An aspartate on a loop of the target, a SLOG family protein from Hyphomicrobiales, offers a binder both a negative charge and a backbone to hydrogen-bond with. All structures and outcomes here come from computational assessment of the interface, with nothing measured in the laboratory.

Target sequence: MVRRVARATEEDMQRNAKQSTPDAGFRIAIIGSRTFSNTKLLTNIMDEHLDRATLIVSGGADGGDKMGARWARKNGLPTKIFEPDHKRYRHAYHHRNRLIVENCDLVVAFWDGRSTGTKYTIDYARKLGVDVRIVKF

Starting minibinder: SIERLERMAERVLEKRREWEALFDELERAAGGETRSEIKKIRRKKRRADNIVLGYLQLAIEAAQ

The predicted pose of the binder on its target:
């Protein structure tokens, strides 16, 4: 545990010397309401990030999540998918959404303005200081 | 091992820096349409490097 803190300090110095951004990669979570179906909109938005993205994070749900994973496959990007664990957690979807935010540098949320699951993820990202791009549909 | 995978990631970043410097030289030497085509290839290479880094990150996580 304590050794990880000391290593983080060393990595901060190495990052400054290397001028690499993103140094550990740039991980983008693509999340969205289950009703989201506009593939062209998702592609247009996500193509803006293609030059910096190293990893796509999602929850594996229908709608925006699955469409985001499909966009990643089309572009050869690796994906990391967090599934809810209903056997372990009473609020499995909230727990899964927190993991998504904790494992990305940007959340791109395709939101209908009504989905509470998407709202929860946006709110948690803002709480942690993770950048959020909301795409209303 | 994790150490080997981390060294491989560091080597990828080192090679990217070297290629970026080379691309800077190529873009300065080229003009017009040739410079535009060099810029397109540069973007494609950056994207490929990003993909390699992403898979290395997944591999490091899986080895933990």
């Amino acid at each position: 545990m304590v050794r990880r803190v000391a290593r983080a300090t060393e990595e901060d110095m190495q990052r400054n010397a290397k001028q690499s951004t993103p140094d550990a990669g740039f991980r983008i979570a693509i999340i969205g309401s289950r009703t989201f179906s506009n593939t062209k909109l998702l592609t247009n938005i996500m193509d803006e990030h293609l030059d910096r993205a190293t990893l796509i994070v999602s929850g594996g749900a229908d709608g925006g999540d699955k469409m985001g994973a499909r966009w990643a496959r089309k572009n050869g990007l690796p994906t990391k998918i967090f599934e809810p664990d209903h056997k372990r957690y009473r609020h499995a979807y909230h727990h899964r959404n927190r993991l998504i935010v904790e494992n990305c540098d940007l959340v791109v949320a395709f939101w209908d303005g009504r989905s509470t699951g998407t709202k929860y993820t946006i709110d948690y990202a803002r709480k942690l200081g993770v950048d959020v791009r909301i795409v209303k549909f | 091992s994790i150490e080997r995978l981390e060294r491989m990631a560091e080597r990828v970043l080192e090679k990217r820096r070297e290629w970026e410097a080379l691309f800077d030289e190529l873009e300065r030497a080229a003009g017009g349409e040739t410079r535009s085509e060099i810029k397109k290839i540069r973007r494609k290479k950056r994207r490929a490097d990003n993909i390699v880094l992403g898979y290395l990150q997944l591999a490091i996580e899986a080895a933990q």

That aspartate is D51. The 64-residue binder meets it with R43, R47 and N50 on the second of its two helices, while I51, Y55, L58 and E61 lie along target residues G76 to K80. Substitutions are always in the binder. Each candidate is made from the running best and compared with it, and only improvements carry forward.

What do A9→M and L13→H do in the first helix? Predicted binding is about the same. L13 only grazes target D23, whereas histidine rests against it and hydrogen-bonds to its backbone. Position 9 has no lasting contact either way, and the pair brings no net benefit.

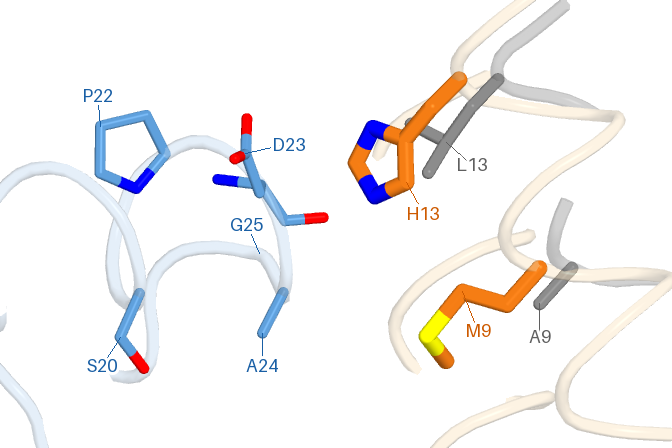
L13→H and A9→M are shown near target P22 and D23, with old side chains gray, new ones orange and target residues blue. Only one of the repeated predictions is pictured each time, with dashes for its possible hydrogen bonds; only those that persist from model to model count as bonds in the text.

How does R47→A fare with Q57→R? This candidate is a poorer predicted binder. Alanine gives up R47's salt bridge to target D51 and most of its contact with target L50. The new R57 sits near the target's positive R3 and R27, so lost attraction and added repulsion may both contribute.

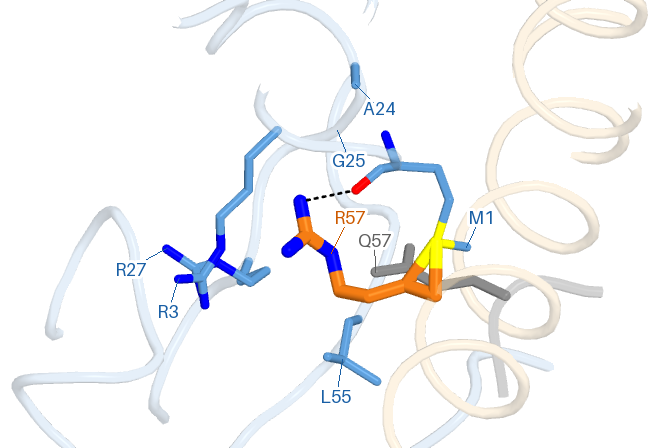
Q57→R is shown with target R3, R27 and L55.

What follows from E6→Y and I51→A? Predicted binding is stronger, and this becomes the running best. Y6 brushes target R3 and V5, where E6 had no stable contact. I51 leaned on target G76 and L77; alanine only skims that loop, and the binder shifts, bringing its R46 against target D51. A smaller side chain may let the helix settle better, though neither substitution is tested alone.

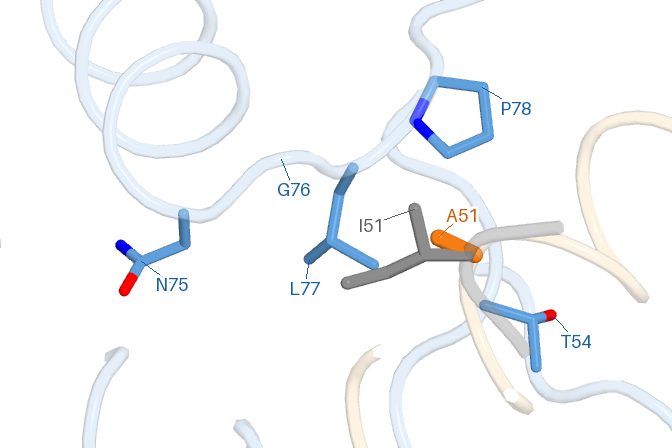
I51→A appears beside target G76, L77 and P78.

What happens with R46→G and G54→M? The predicted loss is large, and the binder cannot be placed reliably. Before, R46 rested on target D51, and G54 lay just against target T54 and P78. Methionine may not fit that space, while a new glycine could loosen the helix.

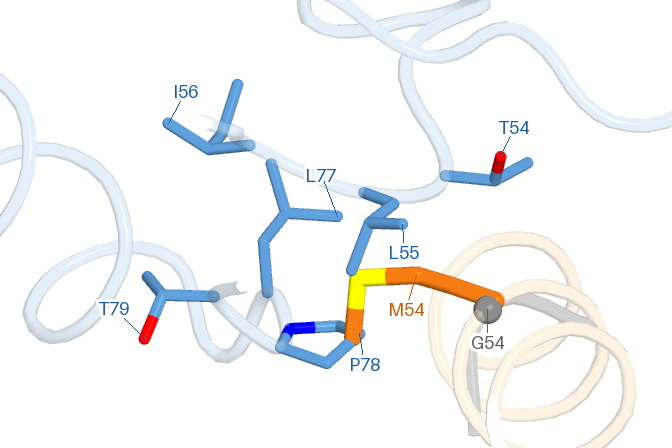
G54→M is overlaid on the earlier pose, near target T54 and P78.

Do E3→T and A9→G make a difference? The candidate performs about equally in silico. E3's faint contact with target R7 disappears, and position 9 stays unengaged. The binder shifts and trades some contacts, with its Q57 moving from target M1 to T21.

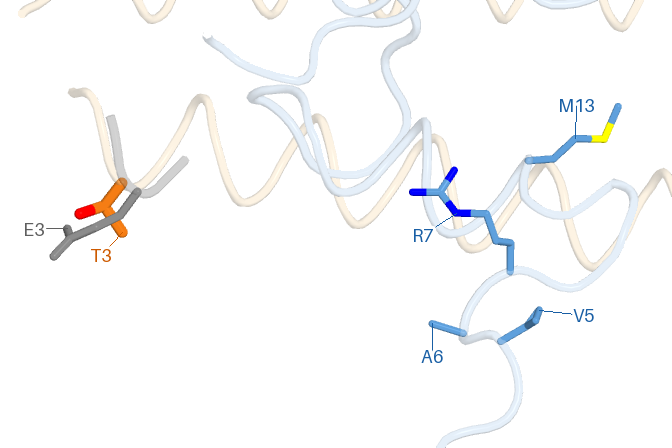
E3→T is drawn with target R7 and M13.

How about E3→F with E61→R? Predicted binding is weaker. F3 gains contact with target M13, but E61's salt bridge to target K80 gives way to a hydrogen bond from R61 to target N103. Reversing the charge beside a lysine plausibly costs more than the new contacts return.

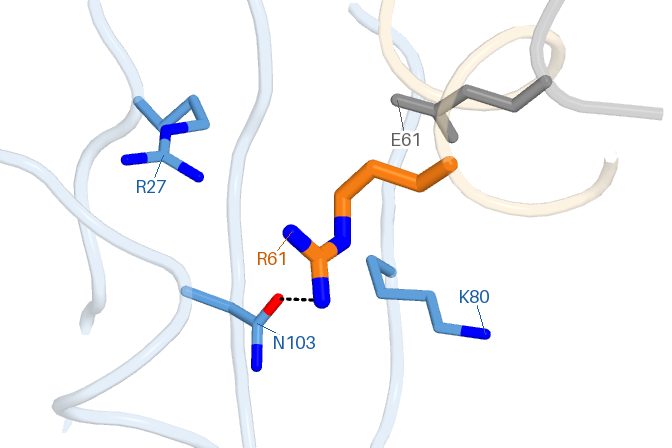
E61→R is shown near target K80 and N103.

What comes of E10→M and G54→T? The result is a far poorer predicted binder, with no dependable pose. Binder E10 had only grazed target V5. This second setback on replacing G54 suggests that the helix passes too close to target T54 and P78 for a larger residue, although each case includes another substitution.

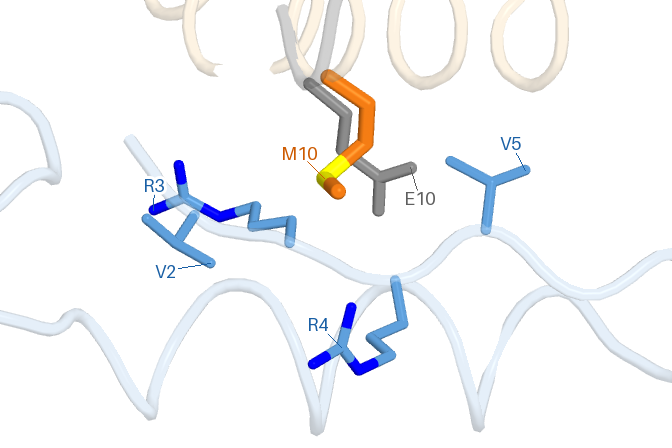
E10→M is superimposed on the earlier pose, beside target R3, R4 and V5.

Where do Y6→V and L13→M lead? Predicted binding hardly changes. Valine drops the light contacts with target R3 and V5, while methionine sits more fully against target D23 than leucine does. Unless these effects cancel, tyrosine seems dispensable, which points tentatively to I51→A for the earlier gain.

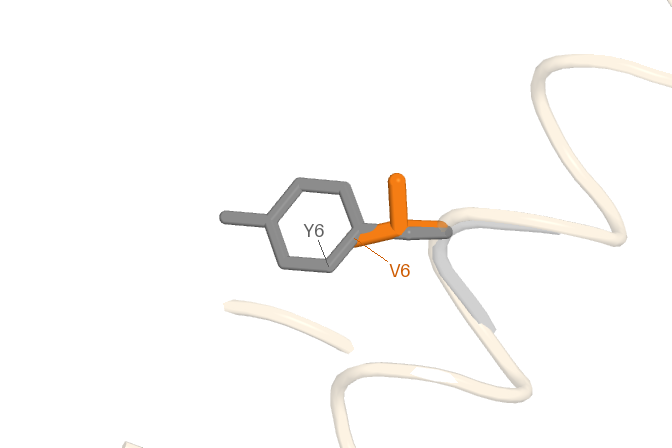
Y6→V is shown with the old binder laid onto the new pose and no target residue close enough to draw.

What is the effect of R43→W with I60→V? The candidate underperforms heavily in silico. Tryptophan presses against target L50 and D51, where R43 only brushed D51, but the binder moves and its R47 loses the salt bridge. Position 60 stays out of contact, so the bulky ring probably disturbs a charge pair worth more than the added packing.

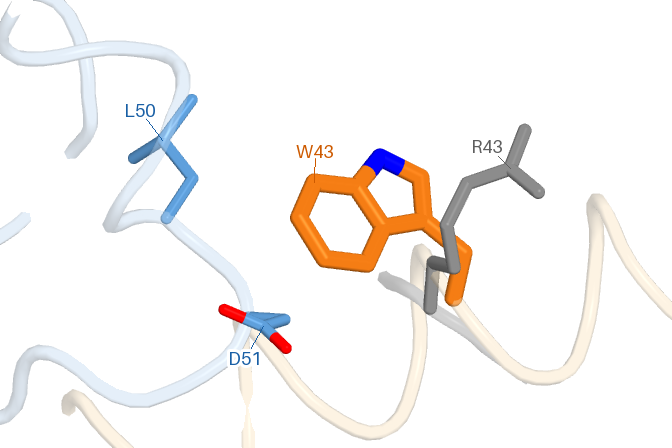
R43→W appears beside target L50 and D51.

How does L13→H do when paired with L53→I? It yields a predicted gain, and both join the running best. H13 again hydrogen-bonds to the backbone of target D23. Where L53 lightly met target M1 and T54, isoleucine, which branches nearer the backbone, nestles against target A24 and T54. Since L13→H brought no benefit alongside A9→M, the isoleucine or the combination may be responsible.

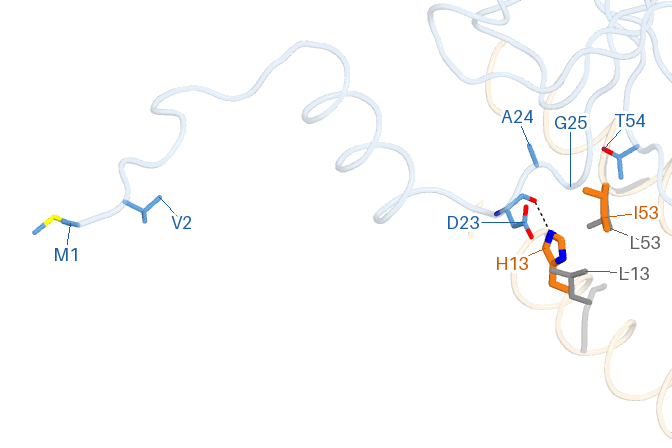
L13→H and L53→I are shown with target D23, A24 and T54.

What do R43→K and N50→H bring? Predicted binding is much weaker, and no trustworthy pose emerges. N50 had hydrogen-bonded to the backbone of target D51 and fitted against target A53 and T54, while R43 made only slight contact. Lysine keeps the charge, so the likelier cause is a histidine ring unable to reproduce asparagine's geometry.

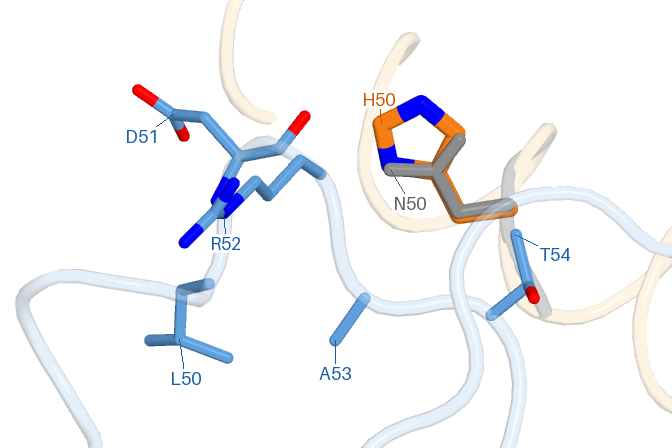
N50→H is overlaid on the earlier pose, near target D51, A53 and T54.

And A9→M together with L26→K? This candidate outperforms the running best in silico and replaces it. A9 has by now come to rest on target P22, yet M9 holds no stable contact, and neither residue at position 26 engages the target. The pose shifts, but the contacts do not explain the gain.

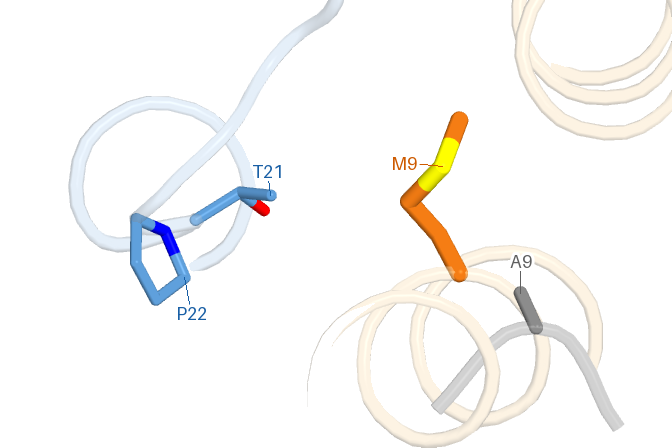
A9→M is drawn near target T21 and P22.

Does adding negative charge through R11→E and S36→E matter? Predicted binding stays level. Neither position has a persistent target contact before or after, which may be why both tolerate glutamate.

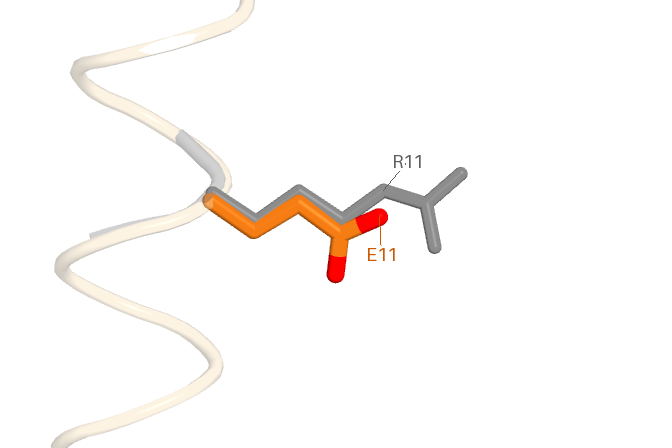
R11→E is shown with no target residue within drawing range.

What results from E33→A and Q57→A? The pair gives a predicted loss. Position 33 remains off the interface, and A57 actually meets target A24 more fully than glutamine does. The binder shifts, but its contacts offer no clear reason for the outcome.

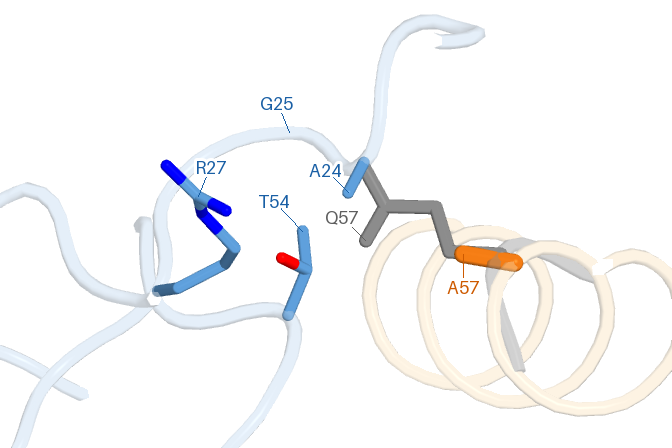
Q57→A appears with target A24, G25 and R27.

How does the design respond to V12→T and R28→E? It becomes a much poorer predicted binder. Neither first-helix position holds a target contact before or after, though the pose changes and binder L56 meets target M13. An effect on the binder's own fold is conceivable, but the contacts leave this unexplained.

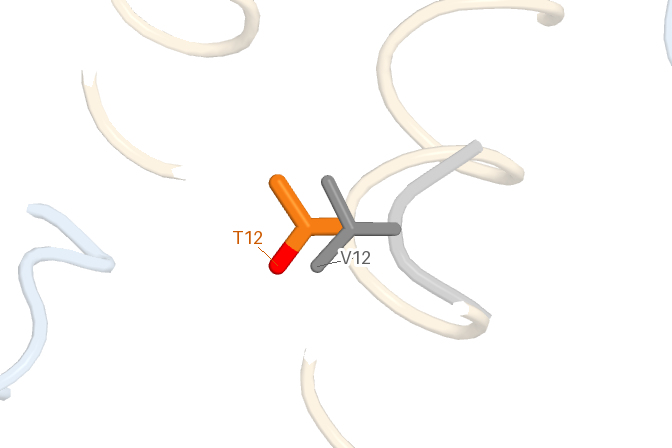
V12→T is shown with the old binder overlaid on the new pose and no target residue near enough to draw.

What if A51→R is combined with I53→L? The candidate underperforms in silico. Arginine lies against target G76, which alanine only skimmed, and the restored leucine loosens the contact with target T54. Either could matter, since both positions changed in earlier gains.

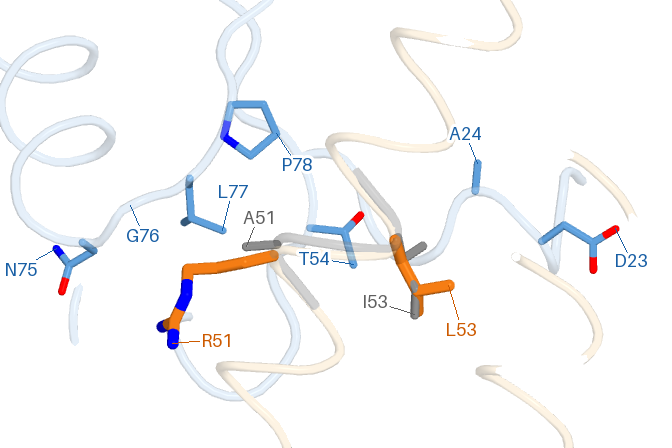
A51→R and I53→L are shown with target T54, G76 and L77.

How do Y6→Q and A51→L turn out? Predicted binding is far weaker. Glutamine loses Y6's slight contact with target A17, and leucine presses on target L77. Because valine was tolerated at position 6, leucine is the stronger suspect. Designs with isoleucine, arginine or leucine at position 51 all trail their alanine counterparts, suggesting that this loop suits a small neighbor.

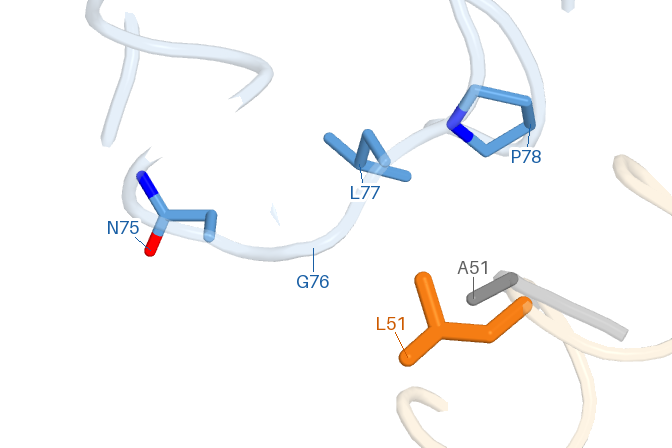
A51→L is drawn beside target G76, L77 and P78.

The best design overall carries E6→Y, A9→M, L13→H, L26→K, I51→A and L53→I. It is a far better predicted binder than the start, and its interface is modelled with confidence.

Final sequence: SIERLYRMMERVHEKRREWEALFDEKERAAGGETRSEIKKIRRKKRRADNAVIGYLQLAIEAAQ

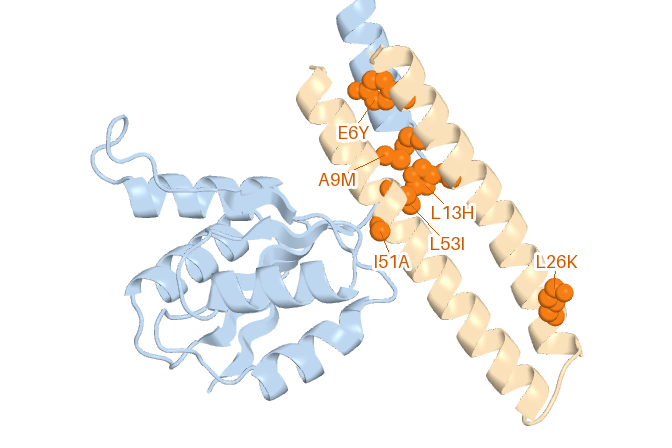
The whole final complex shows the target in pale blue and the binder in pale orange, with side chains that differ from the start as orange spheres.

The predictions favor a binder with polar anchors at both ends of the second helix's contact patch. At one end, R47 forms a salt bridge with target D51, N50 hydrogen-bonds to that residue's backbone, and R43 lies alongside. At the other, an acidic E61 pairs with target K80. Between them, binder I53, Y55 and L58 supply nonpolar surface against target T54, P78 and L55, respectively, while H13 reaches from the first helix to the backbone of target D23.

They also favor small residues facing the target's G76 to P78 loop: alanine at binder position 51 and glycine at 54. Since substitutions come in pairs, these preferences remain inferences. The changes to avoid, by prediction, are bulk at those two positions, rings at binder positions 43 and 50, positive charge near target R3, R27 or K80, and removal of either salt bridge.